# Nanobody variants against Pseudomonas valyl-tRNA synthetase

The starting design is a 125-residue nanobody that lays its CDR3 along a strand of Pseudomonas valyl-tRNA synthetase and rests CDR2 against the target's helices.

Target: MKIKMASVVLAGASLITCTNAWSWYMKGETVRFSAQEWSYCKAGATDAAAIMYSRQMGTPLEYPYDAYTDTHKKMRAKFIEMAEGYPIESTKEKKMEVAEKFTADMQRGCLMYLKAVQPESFAE

Starting design: EVQLLESGGGEVQPGGSLRLSCAASGFTSELDVMSWYRQAPGKQREWVSTIVTGTGGFYAESVKGRFTISRDNAKNTLYLQMSSLRAEDTAVYYCAKYGDKIDDEGYEIHLSTYWGQGTLVTVKP

Numbering is sequential along each chain. Binder Y107, I109 and L111 pair backbone to backbone with target F33, V31 and E29, while binder D104 and E108 form salt bridges with target K42 and K27. All structures and changes in binding here are computed, not measured. Each design modifies the parent, the best design so far.

## 1. F58L/Y107P

Q: Binder F58 lies against target K78 and M82, and binder Y107 against target A35 and W38. Does F58L/Y107P reduce affinity?

A: Yes, predicted affinity decreases. No reliable pose emerges. Proline lacks an amide hydrogen and may disrupt strand pairing, though either replacement could be responsible.

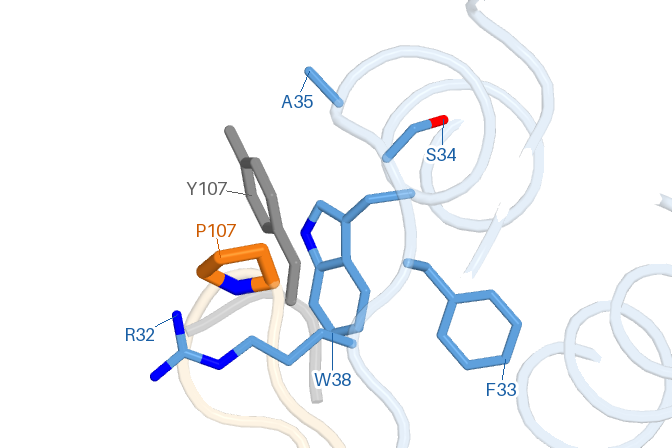
Y107P, with the old side chain gray, the new one orange and target residues, including F33, A35 and W38, blue. In every panel, a dashed line is a polar contact in that particular model; the discussion ignores those that don't recur across predictions.

## 2. E108Y

Q: Binder E108 bridges to target K27 and touches T30 and R32. Good or bad for binding: E108Y?

A: Bad, by prediction. The pose is uncertain, but losing the charge pair is a likely cause.

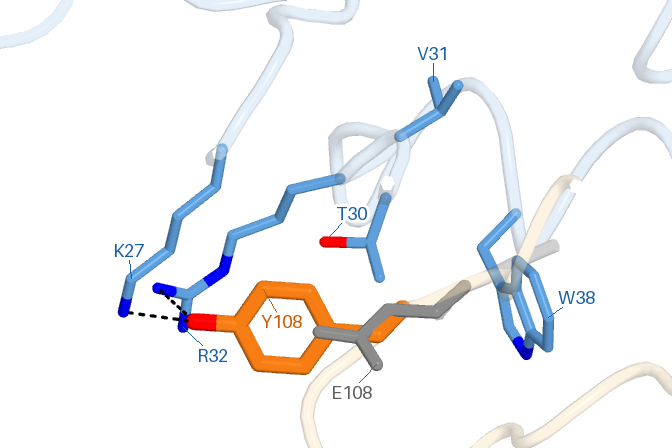
E108Y beside target K27, T30 and R32.

## 3. G56F/D104E

Q: Binder G56 has no steady contact, while D104 bonds with target W38, Q107 and K42. Would G56F/D104E bind better or worse than the parent?

A: Neither; predicted binding is about the same. F56 reaches target K78 and M82, and binder I109 leaves target W38. E104 keeps its partners, suggesting that either acid fits.

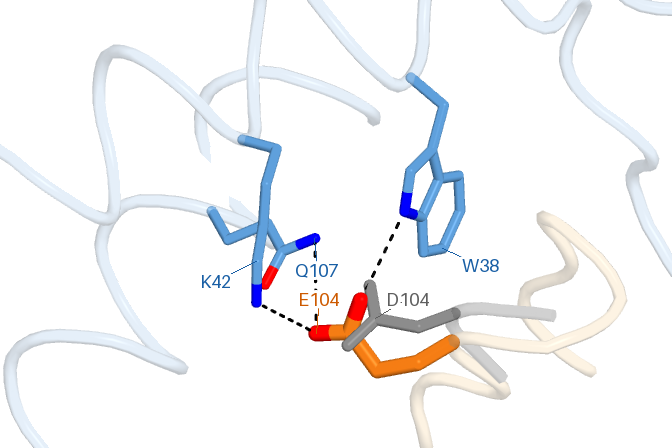
D104E with target W38, K42 and Q107.

## 4. D100G

Q: Binder D100 only grazes target R108. Does D100G reduce affinity?

A: No, predicted affinity increases, and this becomes the parent. The G100 backbone hydrogen-bonds to target R108, although binder I109 loses target W38. Glycine's flexibility may let the loop settle closer.

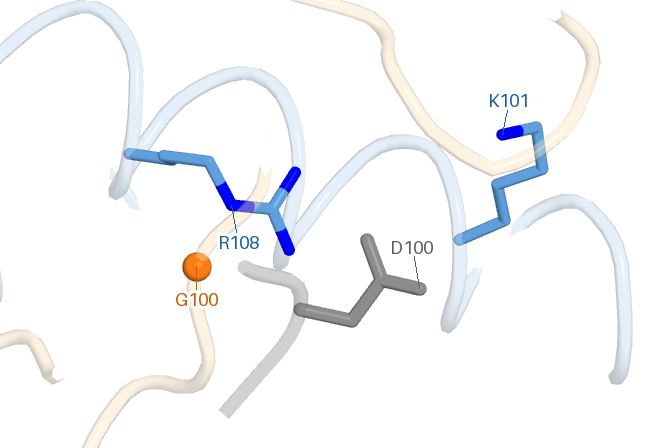
D100G near target K101 and R108.

## 5. G106D

Q: The backbone of binder G106 hydrogen-bonds to target R32. Good or bad for binding: G106D?

A: Neither, as modelled. D106 merely brushes R32, so that bond appears dispensable.

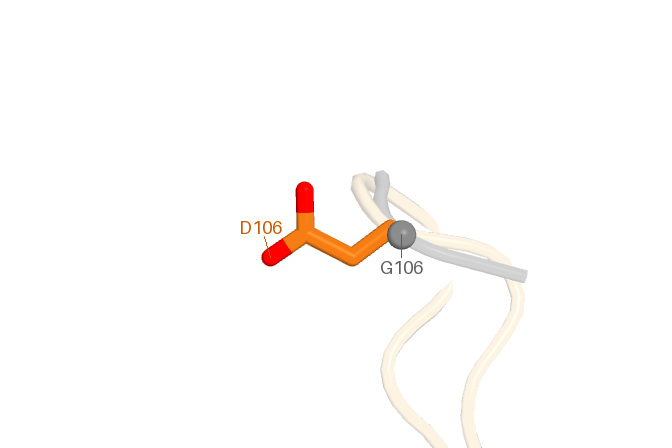
G106D, with no target residue near enough to draw.

## 6. I109V

Q: Binder I109 pairs with target V31 and contacts target F33 and L111. Would I109V bind better or worse?

A: Neither; computed binding is similar. V109 keeps the pairing and touches target F33, W38 and M112, perhaps trading one hydrophobic contact for others.

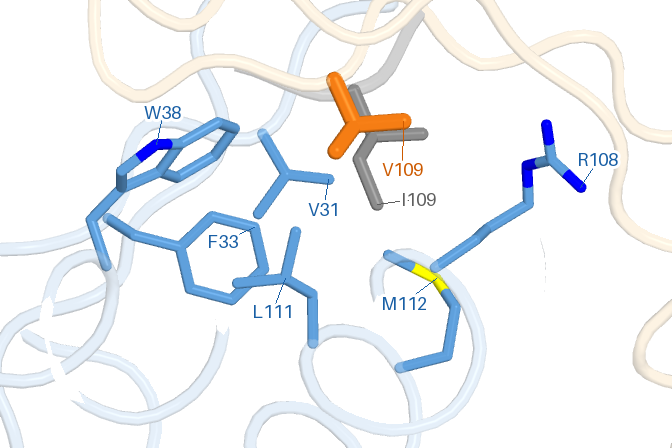
I109V among target V31, F33, W38 and M112.

## 7. D103I

Q: Binder D103 scarcely reaches target W38. Does D103I reduce affinity?

A: No, predicted affinity holds steady. I103 is equally peripheral, which may explain the tolerance. Binder G57 loses its backbone bond to target K78 without evident cost.

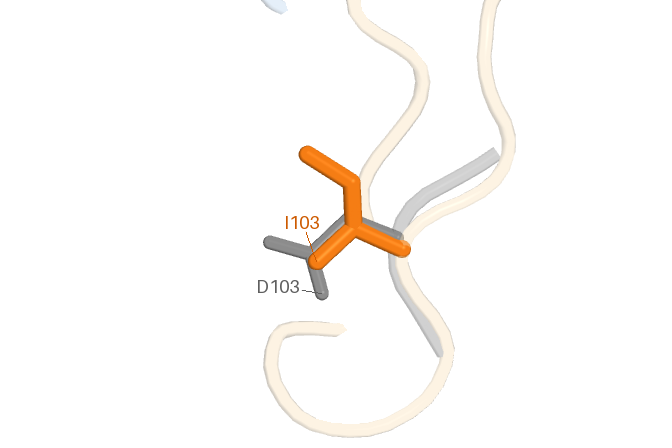
D103I, with no target residue close enough to show.

## 8. Y107I/L111H

Q: Besides pairing with the strand, binder Y107 covers target A35 and W38, and binder L111 meets target V31 and M112. Good or bad for binding: Y107I/L111H?

A: Very bad, by prediction. The binder cannot be placed reliably. Losing the ring at 107, adding polarity at 111, or both may unsettle the pairing.

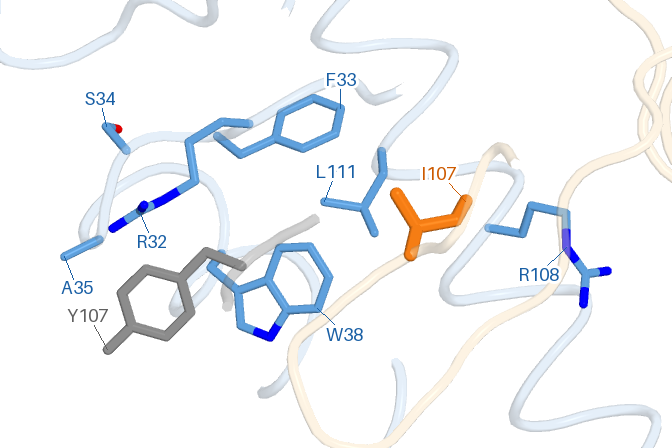
Y107I, laid onto the parent's pose, near target F33, A35 and W38.

## 9. D103M

Q: Binder D103 sits at the fringe of target W38. If I order D103M, should I expect better or worse binding?

A: Neither; it is predicted to match the parent. M103 only skims target T30 and W38, probably too lightly to matter.

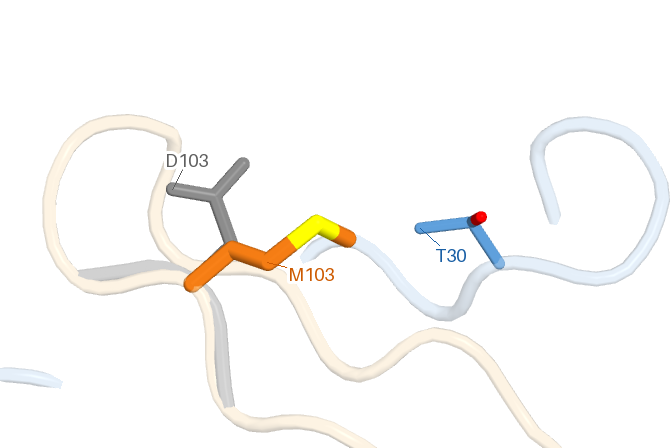
D103M near target T30.

## 10. G57E/Y107N

Q: Binder G57 hydrogen-bonds to target K78, and binder Y107 rests on target A35 and W38. Does G57E/Y107N reduce affinity?

A: Yes, predicted affinity falls sharply. No dependable pose results. Small, polar asparagine may be a poor substitute for the ring, though G57E could contribute.

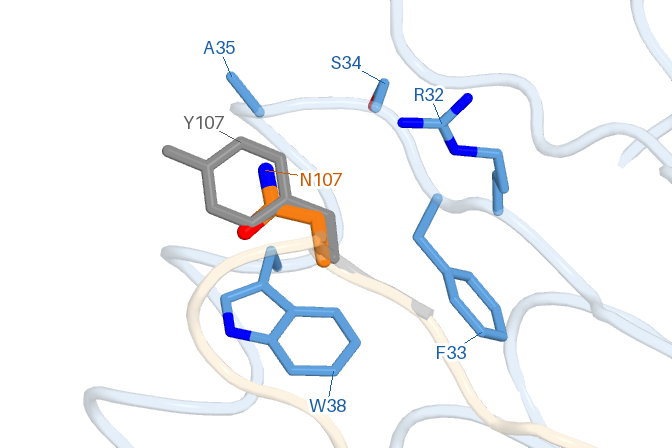
Y107N beside target F33, A35 and W38.

## 11. G56L

Q: Binder G56 just grazes target M82. Good or bad for binding: G56L?

A: Neither, as computed. L56 leans on target K78 and M82, but binder G57 loses its bond to K78, so gain and loss may cancel.

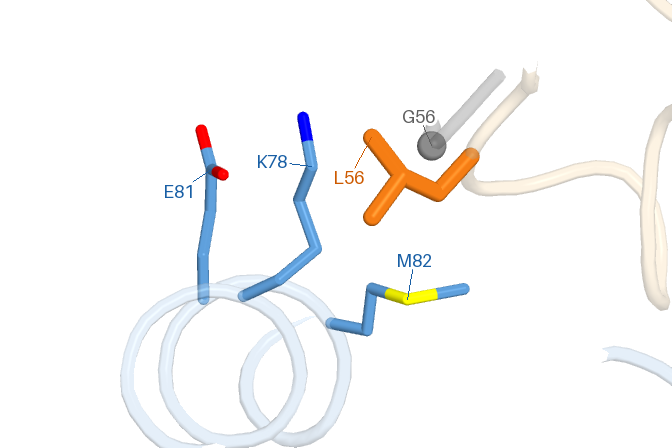
G56L with target K78, E81 and M82.

## 12. V33Y

Q: Binder V33, in CDR1, touches target R108. Would V33Y bind better or worse than the parent?

A: Neither; predicted binding is about level. Y33 keeps that contact, meets target D105 and hydrogen-bonds to its backbone, while binder V52 gains target M82. These contacts do not explain the flat result.

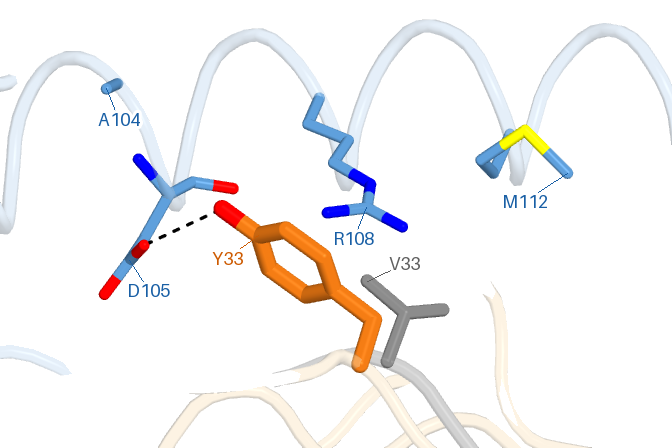
V33Y near target D105 and R108.

## 13. Y107F

Q: Binder Y107 pairs with target F33 and lies over A35 and W38. Does Y107F reduce affinity?

A: No, predicted affinity is steady. F107 retains all those contacts, suggesting that the ring suffices without its hydroxyl.

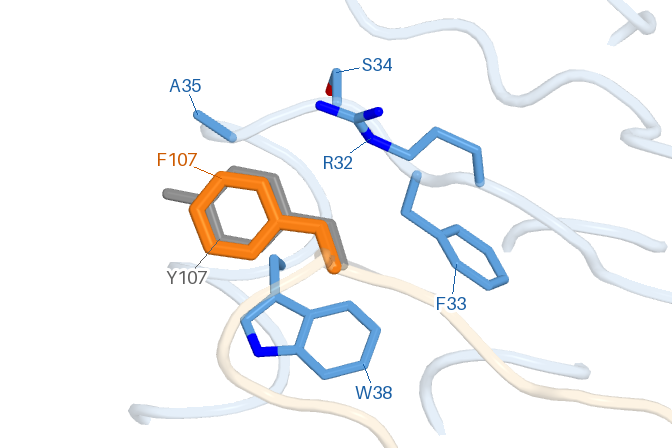
Y107F beside target F33, A35 and W38.

## 14. E108Y

Q: With G100 in the parent, binder E108 still engages target K27, T30 and R32. Good or bad for binding here: E108Y?

A: Bad, with a large predicted drop. Again the pose is unresolved. Bulky, neutral tyrosine probably suits this basic patch less than an acid does.

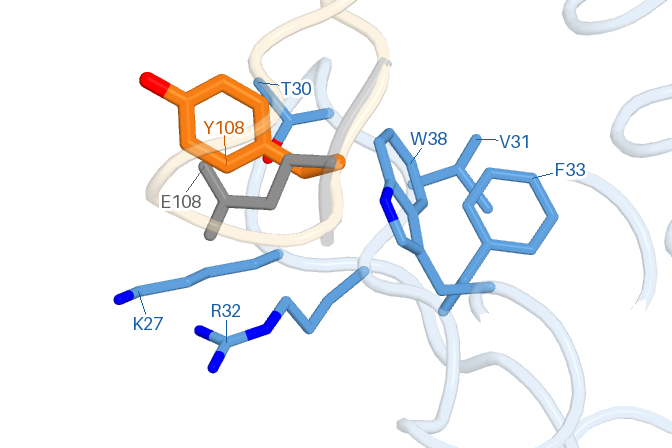
E108Y with target K27, T30 and R32.

## 15. L31S/I109Y

Q: Binder L31, in CDR1, has no steady partner, while I109 touches target F33 and L111. Would L31S/I109Y bind better or worse?

A: Far better, by prediction, and this becomes the parent. S31 hydrogen-bonds to target K101, D105 and, through its backbone, R108. Y109 keeps the strand pairing and lies against target R108, L111 and M112. Binder F58 gains target M75, and binder I102 gains target L111. Both new polar bonds and fuller packing may help.

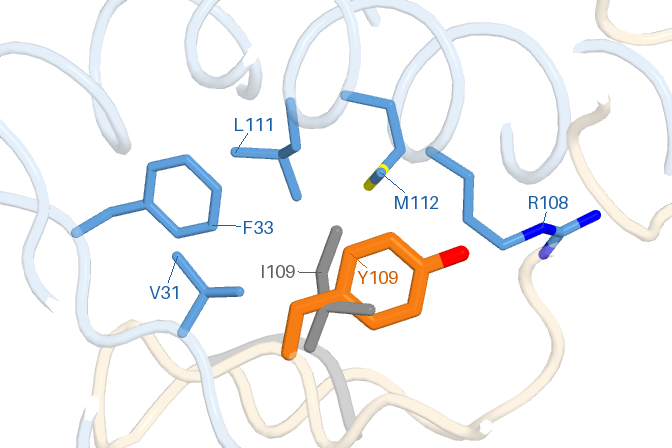
I109Y among target V31, R108, L111 and M112.

## 16. G56Y/G57S

Q: Binder G56 brushes target M82, and binder G57 bonds to target K78. Does G56Y/G57S reduce affinity?

A: No, modelled affinity holds. Y56 contacts target K78 and M82, while S57 has no steady partner. Binder S31 loses its bonds to target K101 and D105, as binder D32 bridges to K101 but nears the like-charged D105. These shifts may offset one another.

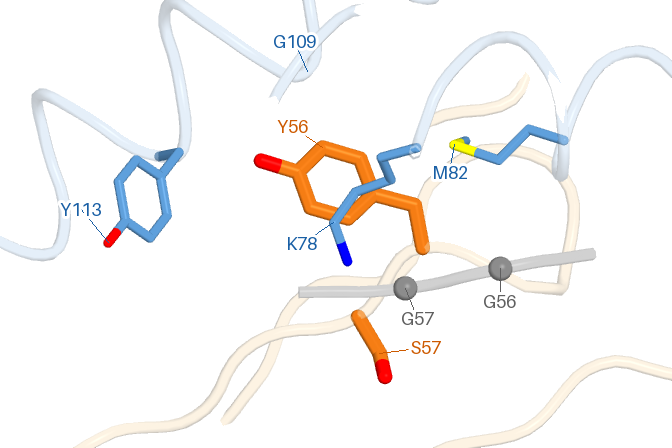
G56Y/G57S near target K78, M82 and Y113.

## 17. G56Y/Y109I

Q: Binder G56 skims target M82, and binder Y109 rests on target R108, L111 and M112. Good or bad for binding: G56Y/Y109I?

A: Very bad, as predicted affinity drops steeply. Y56 again meets target K78 and M82, and I109 touches target F33, R108 and M112. Among other shifts, binder V33, G57 and F58 lose target M112, K78 and M75, respectively. Since G56Y is tolerated alongside G57S, losing the ring at 109 is the likelier cause.

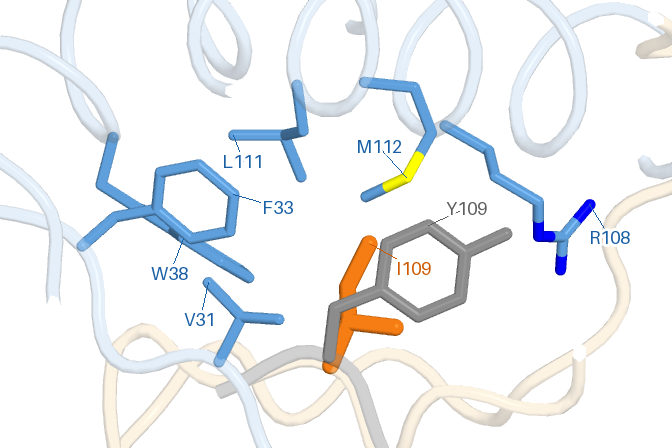
Y109I among target F33, R108, L111 and M112.

## What this target wants

The best design is design 15, which carries L31S/D100G/I109Y and is predicted to bind far better than the start, with a confidently modelled interface.

Final design: EVQLLESGGGEVQPGGSLRLSCAASGFTSESDVMSWYRQAPGKQREWVSTIVTGTGGFYAESVKGRFTISRDNAKNTLYLQMSSLRAEDTAVYYCAKYGGKIDDEGYEYHLSTYWGQGTLVTVKP

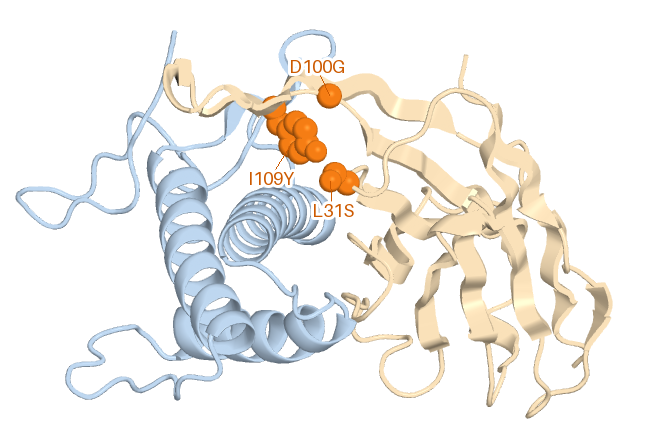
The final complex, with the target pale blue, the binder pale orange and side chains that differ from the start as orange spheres.

The predictions favor a CDR3 whose positions 107, 109 and 111 pair with the target's strand. They favor tyrosine or phenylalanine at 107 against target A35 and W38, glutamate at 108 facing target K27, and probably tyrosine over smaller aliphatic residues at 109. Binder L111 covers target V31, and either acid at 104 appears to suit target K42.

Around this core, glycine is favored over aspartate at binder 100. Serine at 31 offers hydrogen bonds to the target's helix, though its own contribution is not isolated, and binder F58 supplies aromatic packing against target M75 and M82.

Extra bulk at binder 33, 56, 103 or 106 brings no predicted gain, even where it adds contacts. The predictions argue against trading the acid at 108 for tyrosine and, less certainly because those replacements come in pairs, against removing the ring at 107 or 109.